# A nanobody against a DUF1488 family protein

A tryptophan on a loop just beyond a helix is the landmark of this site on a DUF1488 family protein from Paraburkholderia domus. The structures and binding effects described here were predicted by computation, not measured in a laboratory.

Target sequence: MDVVDFAAGVSSDGSAIAFRLSGRIGDAECAITREALEVHFWLPVGADASRMLRTFADGRNRIVAVAERKMRARPGQPVRLNSHDFGAKR

Starting nanobody: QVQLQESGGGLVQAGGSLRLSCAASGSISEIPPMGWYRQAPGKEREQVAGIASDGYTNYADSVKGRFTISRDNDTVYLQMNSLKPEDTAVYYCAARLLYSGDGGGWSEYWGQGTQVTVSS

Modelled complex:
């Protein structure tokens, strides 16, 4: 699966990045929350949209892997990635 | 809830190496994101390196290629190579704990800090 580069953008309230996955198993509308980027990708608190997009791009492979996993679990549904989607149990 | 204990600081000549350790203990149900920060006299605290629960790492530009963060169970390490006098600072370990539920909030817990001094 791969992110469609021109589809990624910060939501109007700054709370998430919306992006689209496309590939052999289909397409999915996705989002990743600001909080997930802060906690797991070290986005500075209060960062502007430009910094959010840069942080997203730097973490792209990890974000896509997690999104693809959620997409496979619920085919045809929008995928929303929050802070808990990147955690690991002890 | 979480206690962090740093060790490994000290005095070293420029070009030398140090390895910092941060042991996390307490009631932790998930592997937390952890990181290292530093604060030099008269300057603001800055992020140096972070390691996510699944091993994803992040570095400040000023230390890329010289510092390496790693994790073994509940202990996080910072290997610092090619040290420069400008790396002199108190180094702090931090852990990030997610709140229960779907709110997305988190808290940060800090250690006491360990002094690193790099002489020329």
């Amino acid at each position: 699966m791969d992110v469609v580069d021109f589809a990624a953008g910060v939501s109007s309230d700054g709370s998430a990045i919306a992006f689209r996955l496309s590939g052999r198993i289909g397409d999915a509308e996705c989002a990743i929350t600001r909080e997930a980027l802060e906690v797991h990708f070290w986005l500075p608190v209060g960062a502007d949209a430009s910094r959010m997009l840069r942080t997203f791009a730097d973490g792209r492979n990890r974000i896509v892997a997690v999104a693809e996993r959620k997409m496979r679990a619920r085919p045809g549904q929008p995928v929303r990635l929050n802070s808990h989607d990147f955690g690991a149990k002890r | 809830q979480v206690q962090l204990q740093e060790s490994g600081g000290g005095l070293v000549q420029a070009g030398g190496s140090l390895r910092l350790s941060c042991a996390a203990s307490g009631s932790i149900s998930e592997i937390p994101p952890m990181g290292w920060y530093r604060q030099a006299p008269g300057k603001e605290r800055e992020q140096v390196a972070g390691i996510a629960s699944d091993g994803y790492t992040n570095y400040a530009d000023s230390v890329k290629g010289r510092f390496t963060i790693s994790r073994d169970n509940d202990t996080v390490y910072l290997q610092m190579n090619s040290l420069k006098p400008e790396d002199t600072a108190v180094y702090y370990c931090a852990a990030r704990l997610l709140y229960s539920g779907d709110g997305g909030g988190w808290s940060e817990y800090w250690g006491q800090g360990t002094q690193v001094t790099v002489s020329s």

Numbering runs sequentially along each chain and follows no antibody scheme. At the start, the target's Trp42 lay against the binder's Pro33, Gln47, Ala52 and Asn58. Of the binding loops, CDR1 met the target's tail at Ala88 and Arg90, CDR2 met Phe41, Gly59 and Arg62, and CDR3 met Glu38, Val39, Ser83 and His84. Each variant was made from the best design so far and compared with it.

## The target's tail and His84

The first variant tried Ser29Gly in CDR1, and predicted binding dropped. Serine had only grazed the target's Lys89 and Arg90, yet the variant had no reliable placement on the target. Glycine may have loosened the loop, since the lost contacts alone explain little.

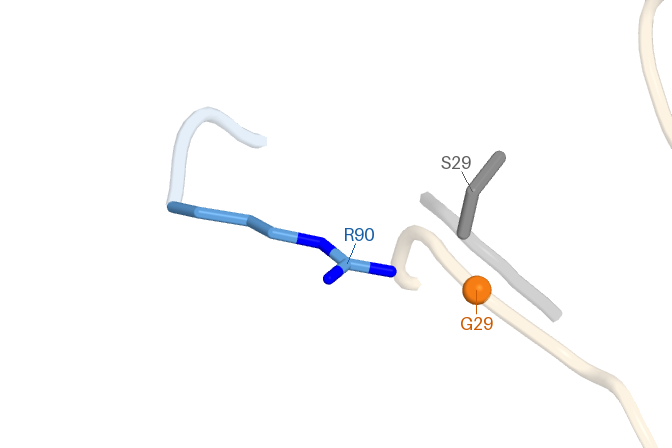
Ser29Gly near the target's Arg90, with the old side chain gray, the new one orange and target residues blue. The close-ups each come from a single predicted structure, whose polar contacts are dashed; the text follows the consensus of the predictions, so the two can differ.

Between the best design so far and the Ser53Tyr variant in CDR2, the variant was predicted to bind far better. Serine had brushed the target's Phe86 and Ala88, whereas tyrosine rested against Gly87 and Ala88. Such small residues leave backbone exposed, which a flat ring can probably cover well. The binder's Gly105 also gained a backbone hydrogen bond to the target's Glu35, and Trp106 packed against the same glutamate. Tyr53 was carried forward.

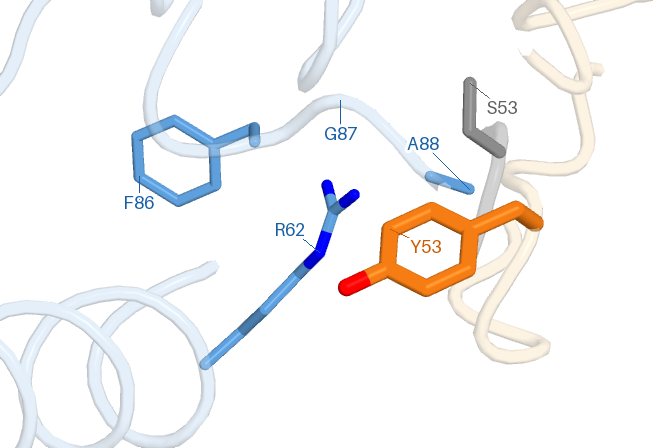
Ser53Tyr with the target's Arg62, Phe86, Gly87 and Ala88.

Tyr99Phe in CDR3 left the nanobody a weaker binder in the model. A backbone hydrogen bond to the target's His84 gave way to a glancing contact. The change removed only a side-chain hydroxyl, so any effect on that bond was presumably indirect.

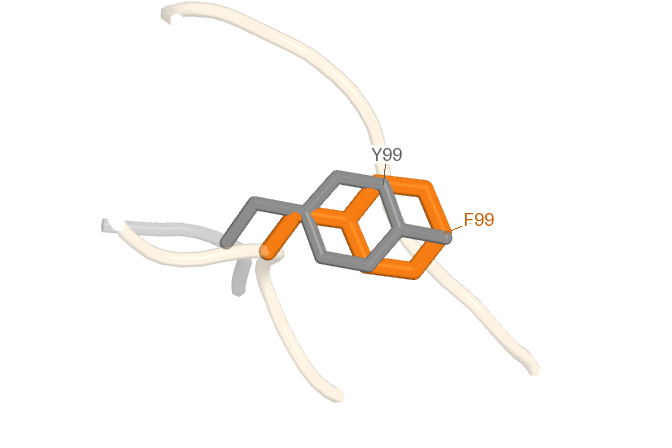
Tyr99Phe, with no target residue close enough to draw.

## Around Trp42 and its flanks

Computationally, the binder carrying Pro33Glu, Asp54Thr and Ser100Thr bound far less favorably, with no dependable pose. Pro33 had packed against the target's Trp42, Asp54 had formed a salt bridge with Arg62, and Ser100 had skimmed His84. Putting a charge beside the tryptophan and removing the arginine's partner were both plausible costs, but they could not be separated.

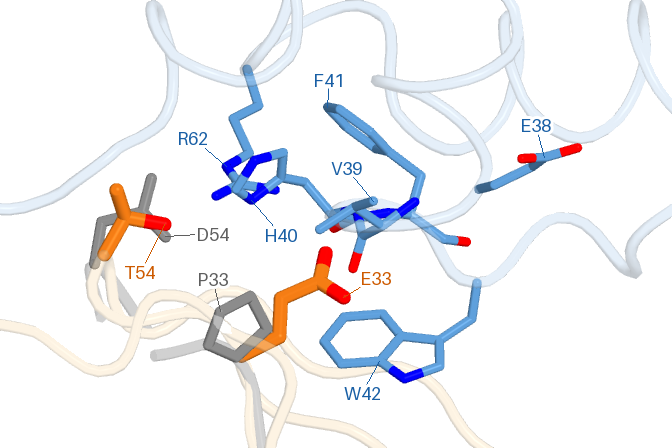
Pro33Glu and Asp54Thr, laid onto the earlier pose, near the target's Trp42 and Arg62.

What Glu30Phe, Tyr53Val and Gly105His did to predicted binding was reduce it sharply, leaving the pose uncertain. Glu30 and Tyr53 had both lain against the target's Ala88, and Gly105 had bonded to Glu35. Valine probably could not reach as far as the ring, though either other change might also have hurt.

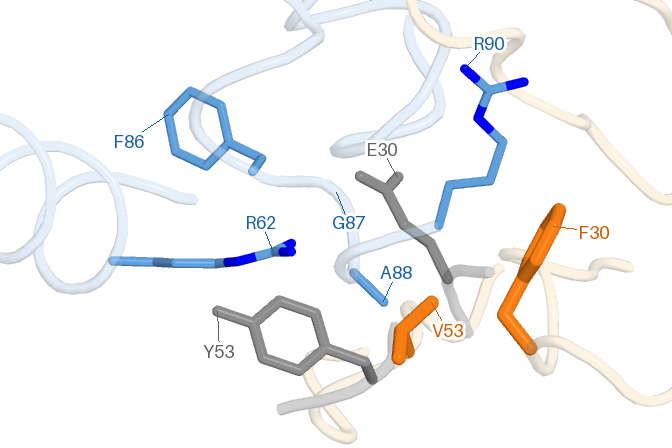
Tyr53Val and Glu30Phe with the target's Arg62, Phe86, Gly87, Ala88 and Arg90.

With Pro33Ile and Trp106Gln, modelled binding fell steeply, and no convincing complex emerged. Pro33 had met the target's Trp42, while Trp106 had covered Glu35 and Val39. Isoleucine kept position 33 nonpolar, so suspicion leans toward the loss of the broad tryptophan ring, though neither change was tested alone.

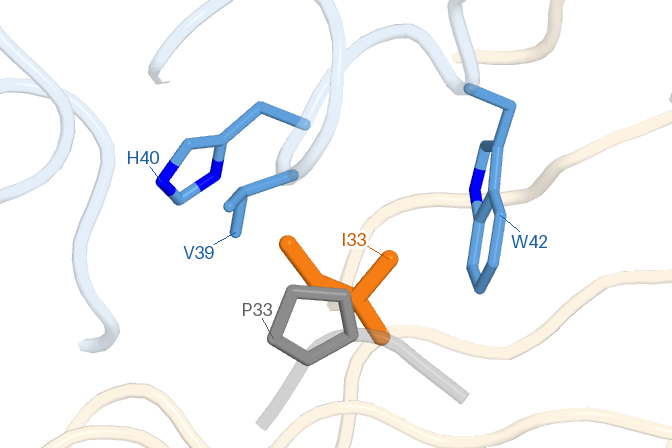
Pro33Ile with the target's Val39, His40 and Trp42.

Set against a variant with Ser29Trp, Ile31Asp and Tyr53Asn, the best design so far was predicted to bind far better. Ser29 and Ile31 had lightly touched the target's Ala88, and Tyr53 had packed against it. The variant had no settled pose. Losing the ring may have mattered, as may adding bulk and charge to CDR1.

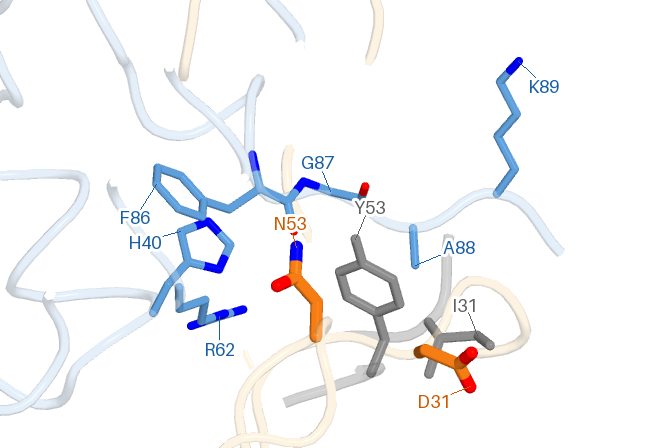
Tyr53Asn and Ile31Asp, laid onto the earlier pose, near the target's Phe86, Gly87, Ala88 and Lys89.

Pro33Phe, Tyr56Trp and Tyr99Asp together made the nanobody a stronger predicted binder. Phe33 reached the target's His40 as well as Trp42. Trp56 kept tyrosine's contacts with Phe41, Gly59 and Arg62, and exchanged Trp42 for Asp58. Asp99 gave up the bond to His84 and made no lasting contact.

Elsewhere, the binder's Pro32 settled against the target's Val39, and framework Tyr37 packed against and hydrogen-bonded to Trp42. The binder's Asn58 and Leu98 lost packing on Trp42 and His84 respectively, and Arg96 lost a bond to the backbone of Val39. The larger rings may have filled the interface better, but no single change could take the credit. All three were carried forward.

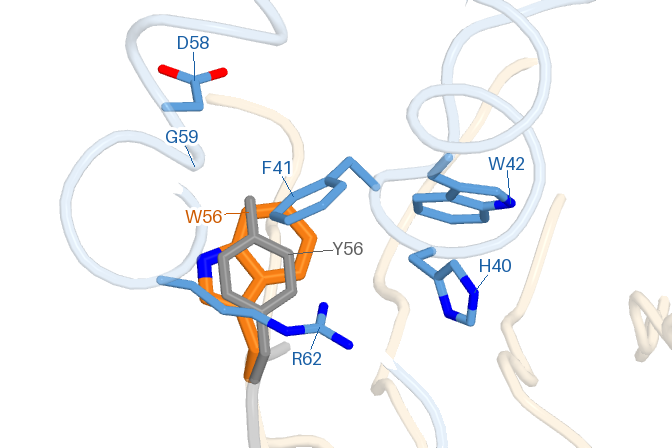
Tyr56Trp with the target's His40, Phe41, Trp42, Asp58, Gly59 and Arg62.

## The Phe41 and Val39 patches

In the computation, the binder carrying Trp56Gln and Arg96Leu compared very unfavorably and could not be placed with confidence. Trp56 had spanned the target's Phe41, Asp58, Gly59 and Arg62. Arg96 had hydrogen-bonded to the backbone of Glu38 and Leu43 while lying against Val39 and Trp42. Glutamine offers no ring and leucine no side-chain hydrogen bonds, so either could have been costly.

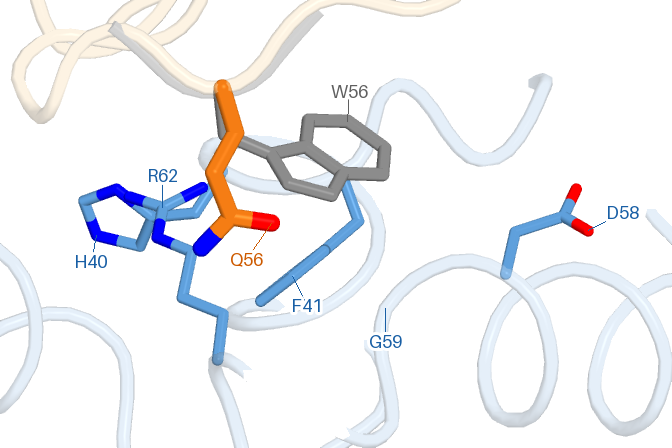
Trp56Gln, laid onto the earlier pose, with the target's His40, Phe41, Asp58, Gly59 and Arg62.

The predicted effect of Trp56Glu with Trp106Thr was a large loss of binding, with no trustworthy pose. Trp106 had hydrogen-bonded to the target's Glu38 and packed against Glu38, Val39 and Val45, a spread too wide for threonine. Glutamate at 56 also risked repulsion from the target's Asp58.

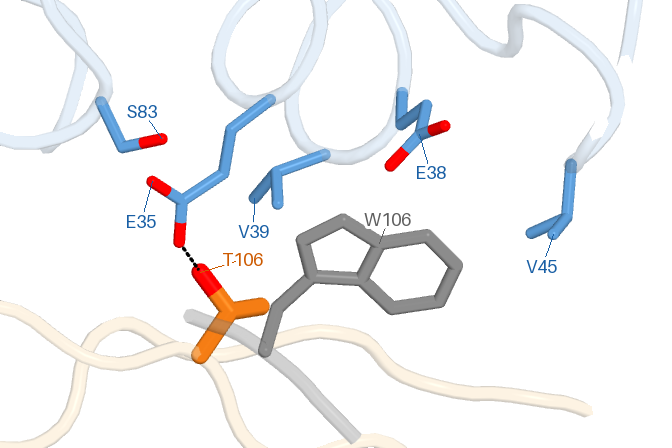
Trp106Thr with the target's Glu35, Glu38, Val39, Val45 and Ser83.

When Trp56Tyr was tried alone, predicted binding dropped sharply. Tryptophan's contacts around the target's Phe41 and Gly59 gave way to an uncertain pose. Tyrosine had served here earlier, alongside the binder's Pro33 and Tyr99, which suggests that the preference at 56 depended on the rest of the design.

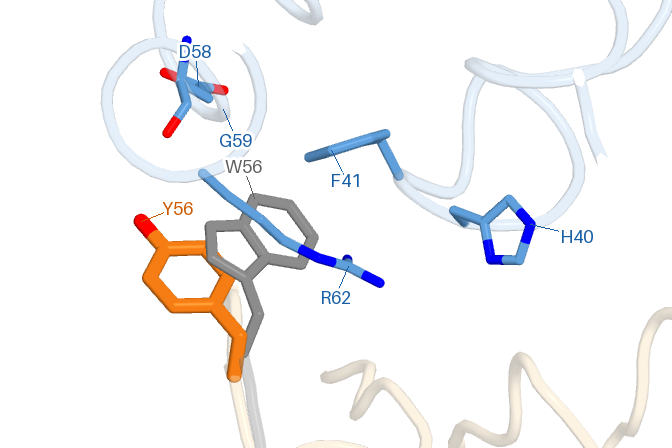
Trp56Tyr, laid onto the earlier pose, with the target's His40, Phe41, Asp58, Gly59 and Arg62.

Of the best design so far and a variant with only Trp56Gln, the former was by far the better predicted binder. No credible pose remained, probably because a flexible amide could not cover the target's Phe41 and Gly59 as the ring had. Since this change sufficed alone, its earlier pairing with Arg96Leu said little about position 96.

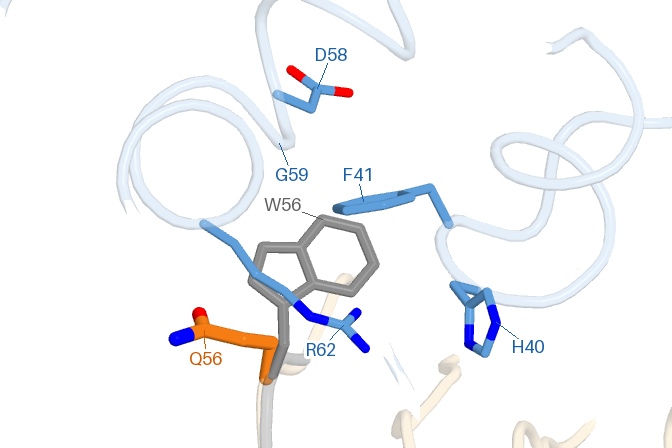
Trp56Gln as a single change, laid onto the earlier pose, near the target's Phe41, Asp58, Gly59 and Arg62.

Asn58Tyr, Arg96Phe and Gly104Arg left a much weaker binder in the model, with its position unresolved. The binder's Asn58 had grazed the target's Trp42 and Asp58, and Gly104 had made a backbone hydrogen bond to Ser83. Phenylalanine could not reproduce Arg96's bonds to the target backbone, although crowding at 58 or 104 was also possible.

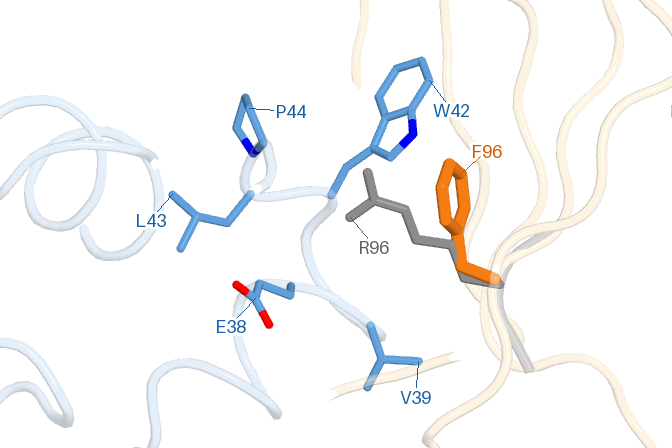
Arg96Phe, laid onto the earlier pose, with the target's Glu38, Val39, Trp42, Leu43 and Pro44.

Computationally, the binder carrying Ser29Asp, Glu30Gln and Trp56Phe bound less well. Asp29 lost serine's light touch on the target's Arg90, and Gln30 lost glutamate's hydrogen bond to the backbone of Ala88. Phe56 still covered Phe41, Asp58 and Gly59 but no longer Arg62. The binder's Phe33 gained packing on the target's Phe41, and Asn58 on Trp42. The wholly nonpolar ring may have helped preserve the pose, but the decline could not be assigned to one change.

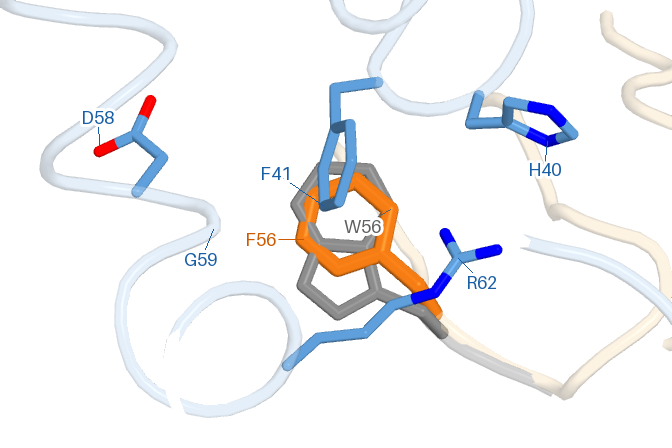
Trp56Phe with the target's His40, Phe41, Asp58, Gly59 and Arg62.

What Gly50Asp, Trp56Ile and Gly104Ser did was greatly reduce predicted binding and leave no dependable pose. Gly50 had just touched the target's Trp42, so aspartate may have pressed a charge against that ring. Isoleucine lacked Trp56's flat face, and serine may have disturbed Gly104's backbone bond to the target's Ser83.

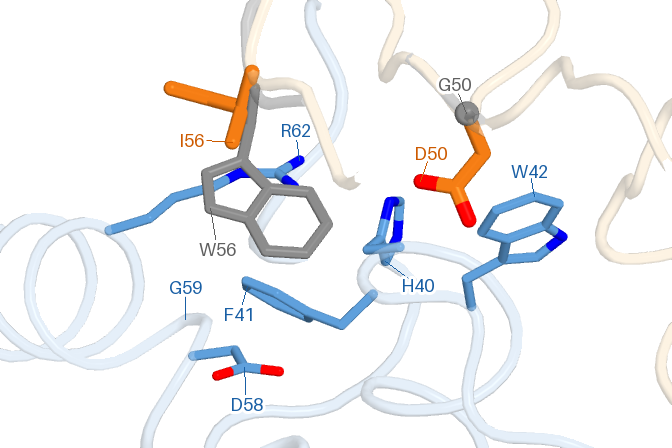
Trp56Ile and Gly50Asp, laid onto the earlier pose, near the target's Phe41, Trp42, Asp58 and Arg62.

## The stretch from Glu38 to Pro44

With Ile28Leu and Phe33Met, predicted binding rose. Ile28 had only brushed the target's Arg90, and leucine made no steady contact. Met33 kept phenylalanine's packing on His40 and Trp42 and added Phe41. The binder's Gln47 gained packing on Pro44 and Asn58 on Trp42, while Tyr37 lost its hydrogen bond to Trp42. Flexible methionine may have fitted these rings more closely, though its effect was not isolated. Both changes were carried forward.

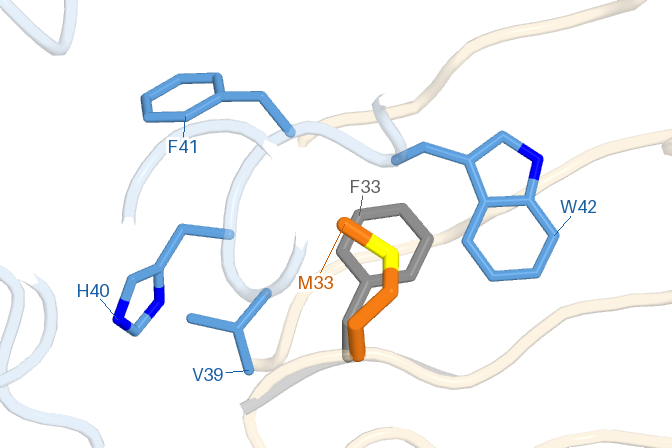
Phe33Met with the target's Val39, His40, Phe41 and Trp42.

Between a variant with Trp56Tyr, Arg96Lys and Asp102Ser and the best design so far, the model strongly favored the latter, and the variant's pose was uncertain. Trp56 had covered the target's Phe41, Asp58 and Gly59, and Asp102 had skimmed His84. Lysine kept Arg96's charge but lacked the forked tip suited to bridging the backbone of Glu38 and Leu43. Trp56Tyr had already been costly alone, so it might account for the loss.

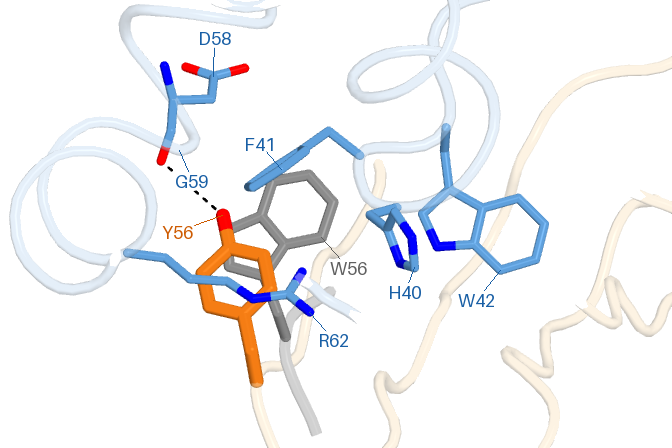
Trp56Tyr with the target's His40, Phe41, Trp42, Asp58, Gly59 and Arg62.

## The whole interface

The best design overall differed from the start by Ile28Leu, Pro33Met, Ser53Tyr, Tyr56Trp and Tyr99Asp. It was predicted to bind far better than the starting nanobody, with a confidently modelled interface.

Final sequence: QVQLQESGGGLVQAGGSLRLSCAASGSLSEIPMMGWYRQAPGKEREQVAGIAYDGWTNYADSVKGRFTISRDNDTVYLQMNSLKPEDTAVYYCAARLLDSGDGGGWSEYWGQGTQVTVSS

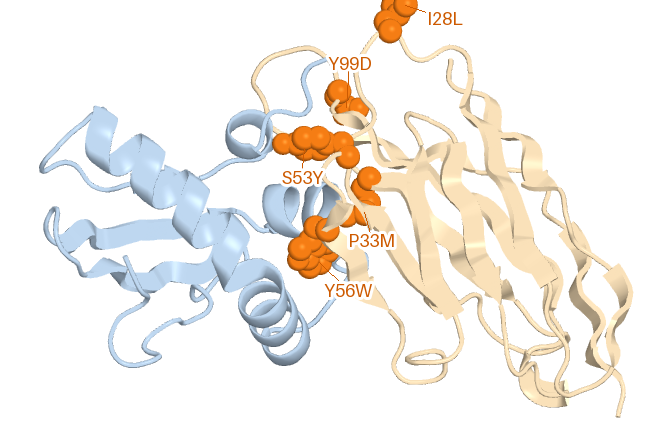
The final complex, with the target pale blue, the binder pale orange and side chains that differ from the start as orange spheres.

The predictions favored large rings at two binder positions, each supported by single changes: tyrosine at 53 against the target's Ala88, and tryptophan at 56 over Phe41, Asp58 and Gly59. With less direct evidence, they favored a sizeable nonpolar residue at 33, preferably methionine, against the target's His40, Phe41 and Trp42, with the binder's Tyr37, Gln47 and Asn58 also surrounding Trp42.

The favored design kept an acid at 54 for the target's Arg62, glutamate at 30 along the tail, arginine at 96 for the backbone of Glu38 and Leu43, and tryptophan at 106 over Glu35, Glu38, Val39 and Val45. The binder's Leu98 packed against Val39 and Ser83, and glycines at 101 and 104 bonded through their backbones to His84 and Ser83. None of these was changed alone, so their individual importance remains an inference.

The predictions argued against glycine at binder position 29 and phenylalanine at 99, and most strongly against replacing Trp56 with something smaller. More tentatively, they disfavored shrinking the rings at 53 and 106, replacing Arg96, or placing an acid at 33 or 50 beside the target's Trp42.